Student: The target is a ChsH2 rubredoxin-like zinc ribbon domain-containing protein from Burkholderiaceae: MELTVFRCTQCGTTLFPARYLCPHCGADQWAATPAGPGTVEETTVVRHRVGAQGAGDAHLASVRTAAGPVVVARLDQALQPGDIVTLALDDAMRVLAHPHAGA

The starting design is a 92-residue minibinder: GITIDELIEITKEKFLEKAKKLLKGEDAEKKVKKYKKLFEKVMKKYKKKAKGEEVEIDMADFLRLINKVLDKAIDPESALDNMANLFNIIIG

The two are predicted to dock like this:
Amino acid sequence: MELTVFRCTQCGTTLFPARYLCPHCGADQWAATPAGPGTVEETTVVRHRVGAQGAGDAHLASVRTAAGPVVVARLDQALQPGDIVTLALDDAMRVLAHPHAGA
Amino acid sequence: GITIDELIEITKEKFLEKAKKLLKGEDAEKKVKKYKKLFEKVMKKYKKKAKGEEVEIDMADFLRLINKVLDKAIDPESALDNMANLFNIIIG
Repeated sequence: MELTVFRCTQCGTTLFPARYLCPHCGADQWAATPAGPGTVEETTVVRHRVGAQGAGDAHLASVRTAAGPVVVARLDQALQPGDIVTLALDDAMRVLAHPHAGA
Repeated sequence: GITIDELIEITKEKFLEKAKKLLKGEDAEKKVKKYKKLFEKVMKKYKKKAKGEEVEIDMADFLRLINKVLDKAIDPESALDNMANLFNIIIG
């Protein structure tokens, strides 16, 4: 359920999604690493017009993961900068962010 | 409002600015052109789904989010994937 990112075992470059060769050092060995808790940084809301496909608001955030990469995530509710989230990847390859209990 | 197609164009401009900074060497211009075409190809499905849809958005918020994600990108492919995920969330 938790989002994983990929750390180059030679140089430590961490990225999402996986790459065959590390863009920094050229090595090809990766460790799948939990993204860890994320911190919300920027947020925005995209409001679809009435009657459009995909009706309803899309709440988006840039999230800085504990493992390093910054990702774009969908929020289920309005959150504020500094809020701590848990990240997951759904079957449509969307990154989802949920409030982190006990954060 | 603004159309999703217009948001894609704004995002493409910012993506290409970042790609130019990330890509160095004698082939940099050729590589940037490749990423421009790849960005356009990836976004084609979102343009088809949007069908000219207009949305309401705070442009300052949108740009801050885009810039934050792009500022942290370590390579153009990661930047492109994040921009694709952005539109997958908006219209996917």

Where do they meet?

Tutor: The binder's third helix and the loop before it follow target residues E41 to H48. Its fourth helix runs from target P17 and R19 to a patch around L60 and V72. All structures and outcomes here are computed, not measured, so real binding may differ. Each round mutates the best design so far, called the reference.

Student: Does the V55S, F62Q and N82F variant bind more tightly or more loosely than the start?

Tutor: Far more loosely, by prediction. In the binder's loop, V55 rests against target V46 and H48, which serine only grazes. On helix 3, Q62 gains a hydrogen bond to target T44 while binder L65 loses contact with it. Position 82, on helix 4, stays peripheral. Lost nonpolar packing may be responsible, but no mutation is isolated.

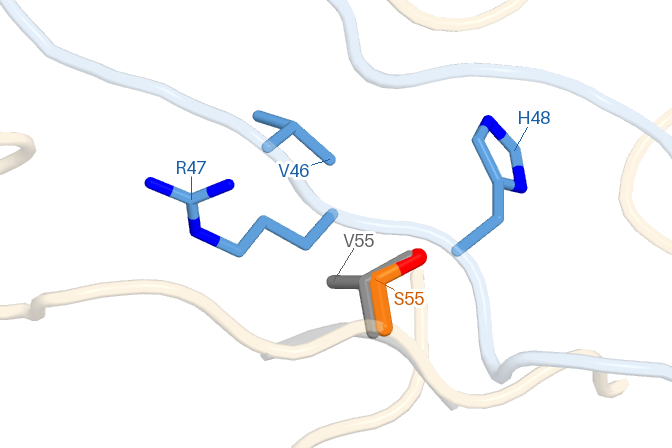
V55S beside target V46, R47 and H48, with the old side chain gray, the new one orange and target residues blue. In every panel, a dashed line is a polar contact in that particular model; some don't hold up in repeat predictions, and the text doesn't count them.

Student: Should I worry about what I57T does to binding?

Tutor: No, it is predicted to leave binding alone. Threonine keeps this loop position against target V46 and adds hydrogen bonds to target T44 and the V45 backbone. These may only repay the cost of shedding water. The reference stays.

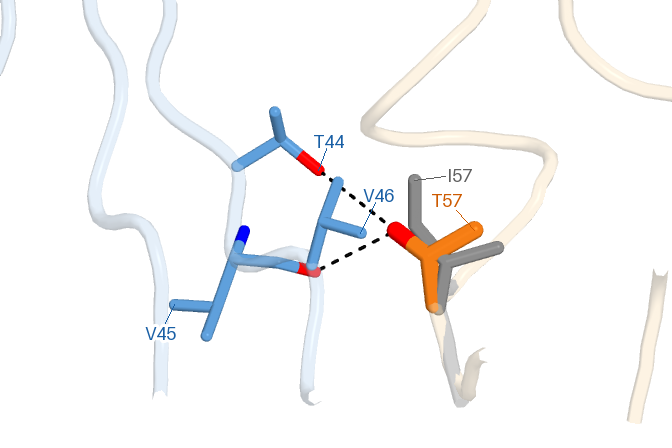
I57T with target T44, V45 and V46.

Student: How would E56A, E77Y and N82I change engagement with the target?

Tutor: Modelled engagement is about the same, so they are not kept. Binder residue 56 bonds to target R47 backbone to backbone, which alanine does too. Y77 on helix 4 still lies against target R19, without glutamate's salt bridge, and binder I82 makes only glancing contact.

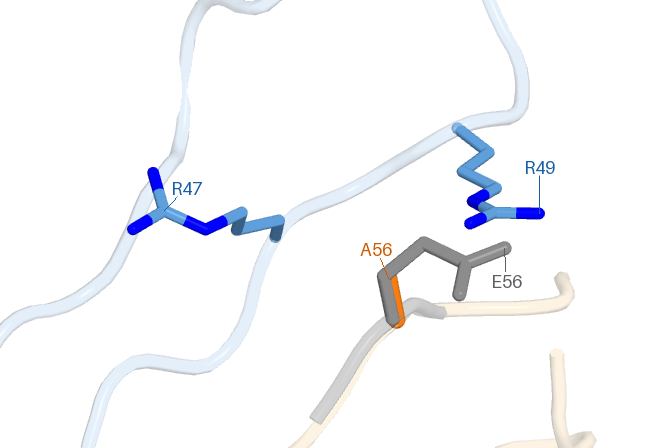
E56A with target R47 and R49.

Student: I need a binder at least as good as the reference. Do K72R, E77L and N88Y clear that bar?

Tutor: Yes, they match it in the predictions, without replacing it. R72 on helix 3 gains a salt bridge to target E41 but nears the target's positive R64. L77 gives up the bridge to target R19, and Y88 on helix 4 adds packing against target A92. The gains and losses may cancel.

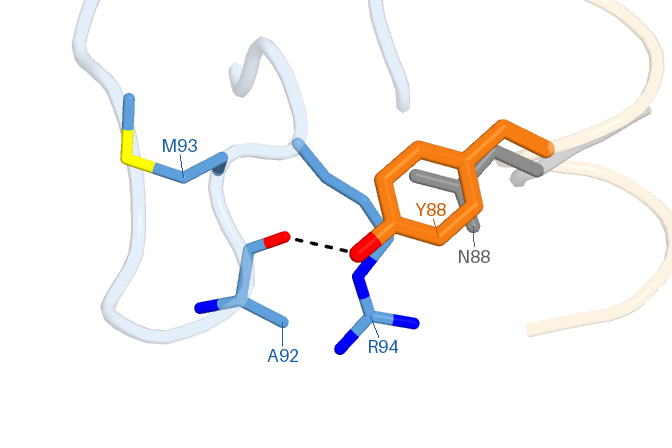
N88Y with target A92, M93 and R94.

Student: Describe the change in predicted affinity from D58R.

Tutor: Predicted affinity holds steady, and the reference stands. Either side chain at this loop position only brushes target T44, which probably explains why reversing the charge matters so little.

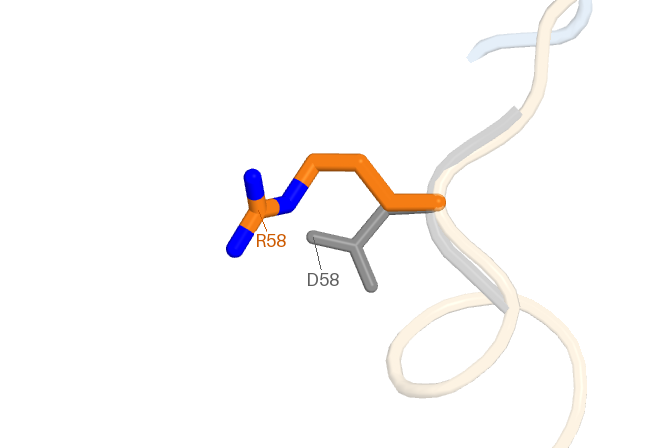
D58R, with no target residue close enough to draw.

Student: Could K68R cost the binder some of its grip?

Tutor: No, the predicted grip tightens. The lysine on helix 3 already lies against target E41, E42 and S62. Arginine keeps those contacts, reaches target V70 and forms a salt bridge with E41. Its broad charged tip seems to suit this acidic edge, despite the target's R64 nearby. K68R joins the reference.

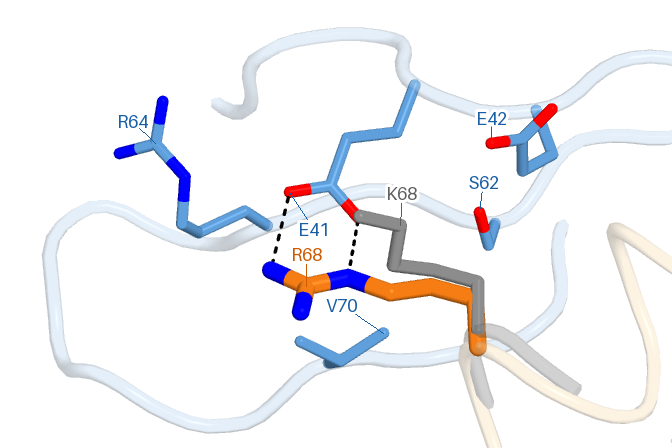
K68R with target E41, E42, S62, R64 and V70.

Student: With K49W, D61L and L86Y, is binding tighter or looser than in that new reference?

Tutor: Looser, the model predicts, so they are dropped. On helix 2, W49 loses a faint contact with target Q53. L61 on helix 3 still meets target T44, though binder L65 no longer does. Y86 on helix 4 keeps leucine's partners, target L60 and V72, and binder N82 and N85 gain bonds to the V72 backbone. Tyrosine may fit that nonpolar patch poorly, but the contacts don't settle the cause.

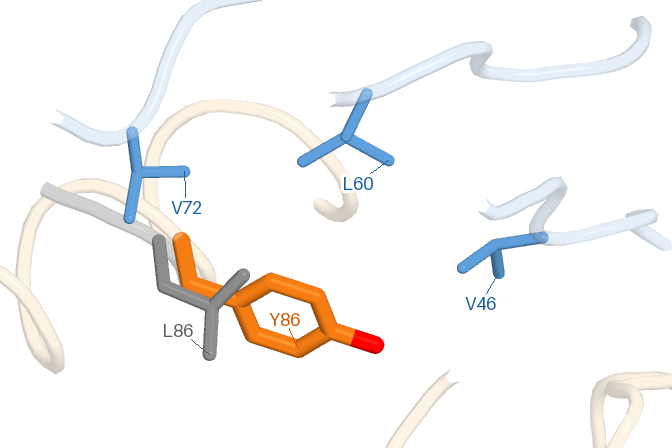
L86Y with target V46, L60 and V72.

Student: Is S78Q any cause for concern?

Tutor: No, it is expected to enhance binding. The serine on helix 4 only skims target L15 and R19, whereas glutamine hydrogen-bonds to the backbone of target F16. Its extra reach apparently outweighs losses elsewhere, including the salt bridge from binder E54 to target R49. S78Q is carried forward with K68R.

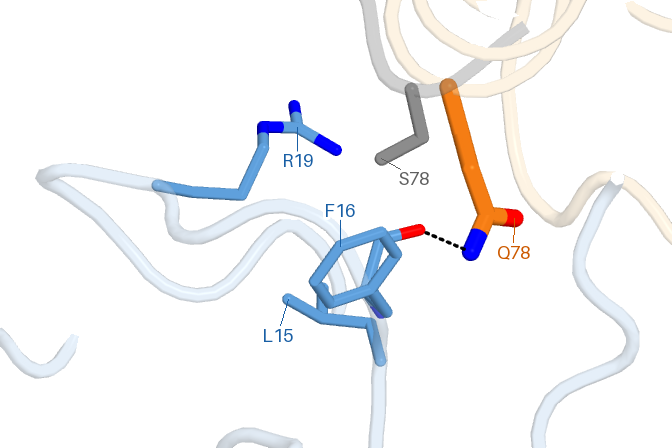
S78Q with target L15, F16 and R19.

Student: What would I4Y, I89Q and I91T do to engagement?

Tutor: They weaken predicted engagement and are set aside. I89 on helix 4 nestles against target L60 and V72, and glutamine trades that packing for hydrogen bonds to the target backbone. Y4 on helix 1 gains a bond to target H48, but binder E53 and I90 lose theirs, and T91 loses a faint contact there. The new polar contacts seem a poor exchange.

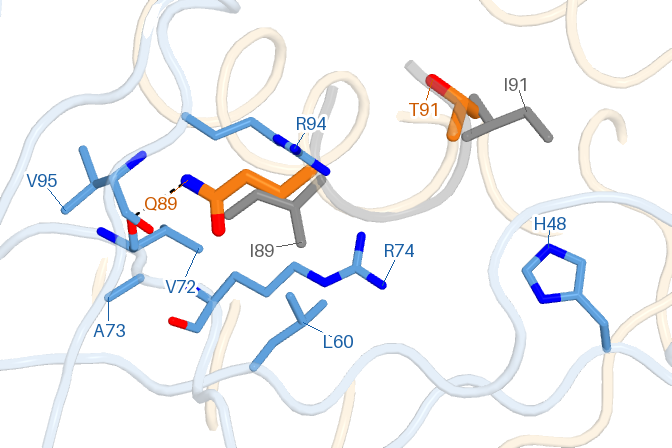
I89Q and I91T with target H48, L60, V72, R74 and R94.

Student: Is the G92Q variant at least as good as the reference?

Tutor: Yes, it is computed to match it, so glycine stays. The binder's terminal glycine has no steady partner, while glutamine leans on target R94. A contact at a chain end may be too mobile to add much.

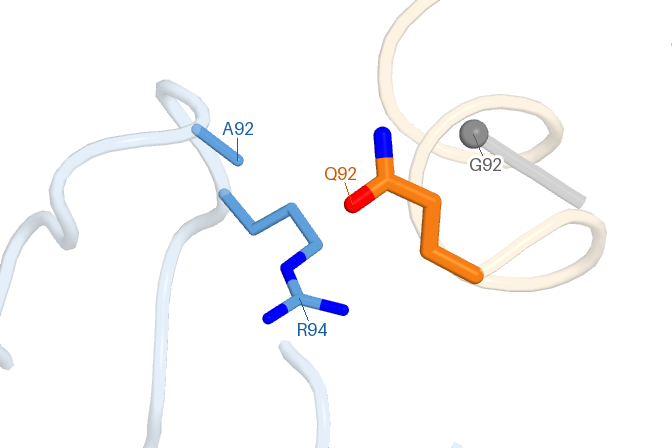
G92Q with target A92 and R94, the old binder laid onto the new pose.

Student: How does predicted affinity respond to E53W, R68K and I89V?

Tutor: Predicted affinity falls, and none is kept. In the loop, W53 replaces a hydrogen bond to target H48 with packing against H48, G51 and A52. K68 loses the salt bridge to target E41, and the shorter V89 no longer nestles against target V72, A73 or R94. The reversal at 68 probably contributes, since K68R helps on its own.

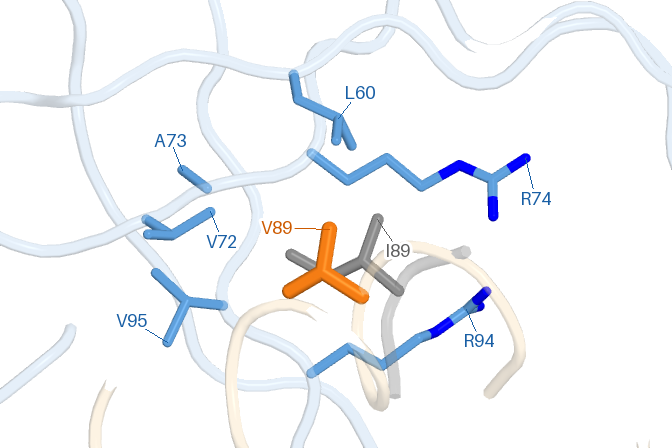
I89V with target L60, V72, A73, R74 and R94.

Student: Could E56D, F62L and I74V cost some grip?

Tutor: Yes, the modelled grip loosens greatly, so the reference stays. D56 keeps its backbone bond and gains a salt bridge to target R49. But V74, in the loop after helix 3, gives up isoleucine's packing against target L15 and P23. Binder L65 also leaves target T44, as in the round with F62Q. Though F62 hardly meets the target, it may brace the binder's helix.

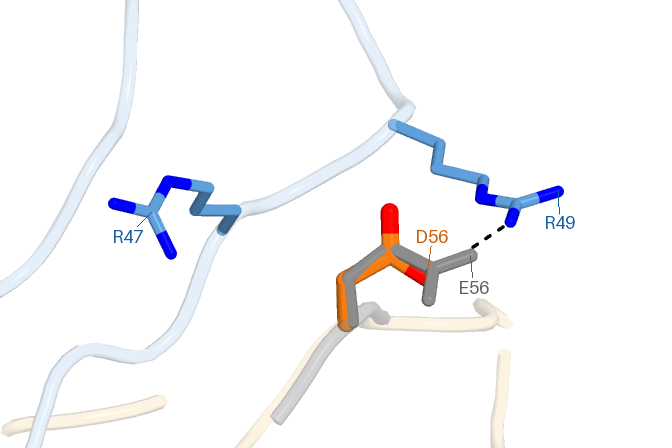
E56D with target R47 and R49.

Student: Does E53Q make binding tighter or looser?

Tutor: Neither; it is predicted to bind about as well and is not adopted. Glutamine preserves the hydrogen bond to target H48, suggesting that this contact needs no negative charge.

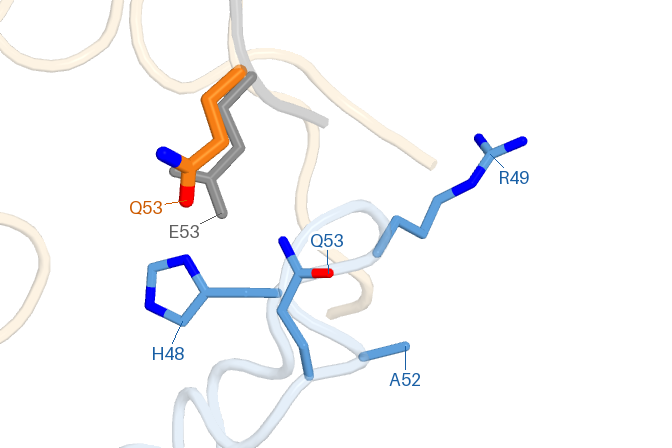
Binder E53Q with the target's H48, R49, A52 and Q53.

Student: Should I worry about combining E53Q, L65K and I91K?

Tutor: Yes, binding is predicted to worsen sharply, and they are discarded. L65 on helix 3 sits among target E42, T43, T44, L60 and A61. Lysine bonds to the T43 backbone but abandons T44, L60 and A61, plausibly because its charge resists burial. Binder Q53 now touches target H48 without a hydrogen bond, and K91 has no steady partner. Since E53Q alone is neutral, suspicion falls on the lysines.

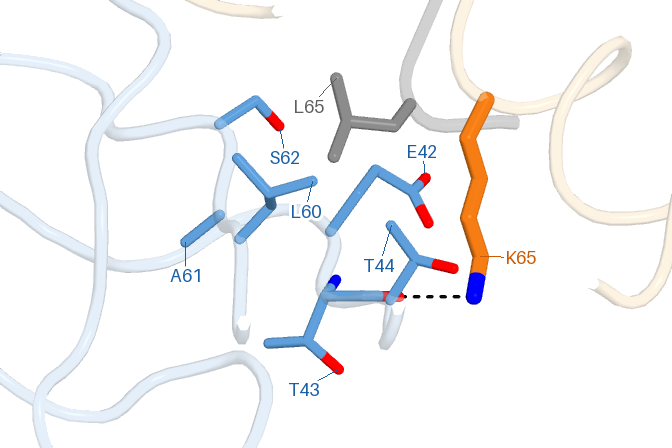
L65K with target E42, T43, T44, L60 and A61.

Student: How would R64P, I89R and I91V alter engagement?

Tutor: They greatly weaken computed engagement and are not retained. Binder P64 loses the salt bridge to target E42, and proline may distort helix 3. R89 pairs with target D90, but leaves V72 and A73 and sits near the target's positive R74 and R94. V91 loses a light touch on target H48. Helix strain and repulsion could both contribute.

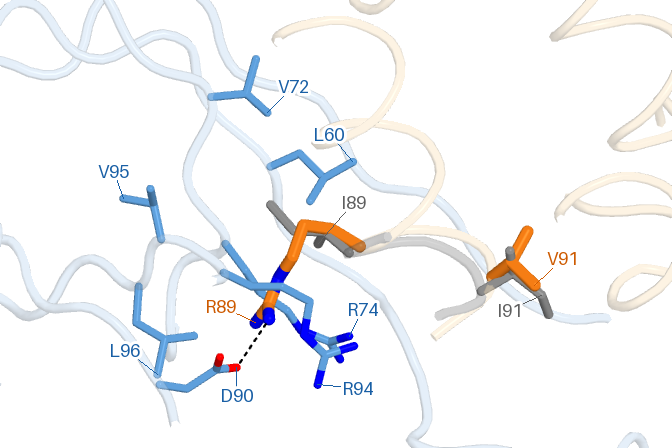
I89R and I91V with target L60, V72, R74, D90 and R94.

Student: Does a variant with E77I, D81Y and I89K measure up to the reference?

Tutor: No, it is predicted to fall far short, so the reference holds. I77 loses the salt bridge to target R19, while Y81 on helix 4 adds contact with target F16, and binder Q78 loses its bond there. K89 keeps much of isoleucine's packing but brings charge to a nonpolar patch beside target R74. Earlier rounds tolerate losing the R19 bridge, so the other changes are likelier causes.

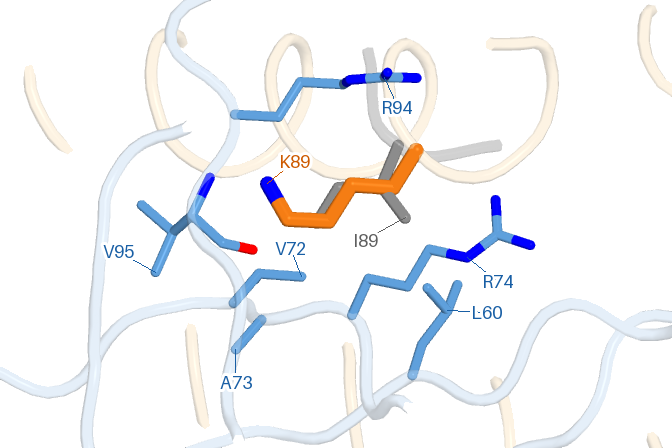
I89K with target L60, V72, A73, R74 and V95.

Student: Describe the change in predicted affinity from E77Q, N82Q and N85M.

Tutor: Predicted affinity rises, and all three are kept. In the reference, binder N82 and N85 only graze the target. The longer Q82 hydrogen-bonds to the backbones of target F16 and V72, and M85 settles against F16. Q77 stays beside target R19 without the salt bridge. Helix 4 seems to fit more closely, though no single mutation can take the credit.

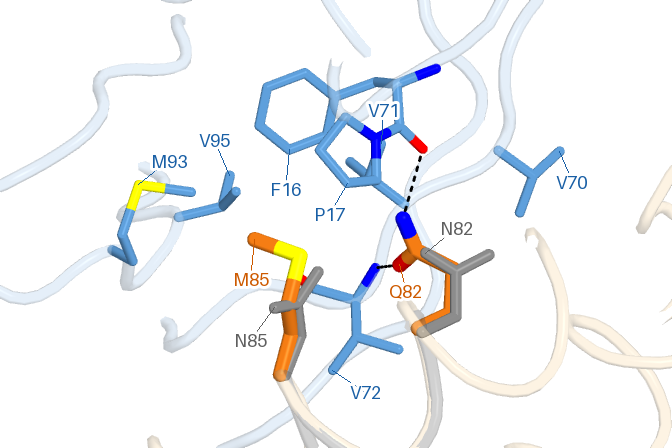
N82Q and N85M with target F16, P17, V70 and V72.

Student: Which design is best overall?

Tutor: The one carrying K68R, E77Q, S78Q, N82Q and N85M, predicted to bind far better than the start: GITIDELIEITKEKFLEKAKKLLKGEDAEKKVKKYKKLFEKVMKKYKKKAKGEEVEIDMADFLRLINRVLDKAIDPQQALDQMAMLFNIIIG

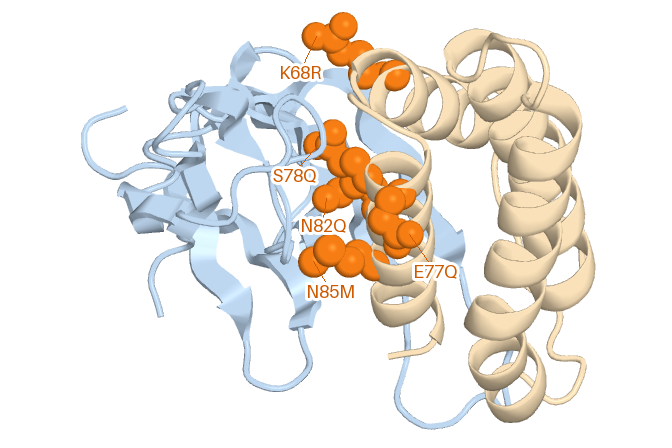
The final complex, with the target pale blue, the binder pale orange and side chains that differ from the start as orange spheres.

Student: So what does this target want from a binder?

Tutor: The predictions favor a nonpolar center, with binder L65, L86, I89 and I90 covering the surface around target L60 and V72. On the flanks, binder V55 lies against target V46 and H48, the backbone of residue 56 pairs with target R47, and I74 covers target L15 and P23. They also favor arginine at binder 68, facing target E41, and glutamine at 78, long enough to reach the target backbone. Glutamine at 82 and methionine at 85, both beside target F16, are favored as a group with Q77.

Binder positions 53, 57, 58, 77 and 92 tolerate some change. Judging from combined mutations, the predictions argue against charge at 65 or 89, a polar or smaller residue at 89, proline in helix 3, and trimming the nonpolar side chains at 55, 62 or 74.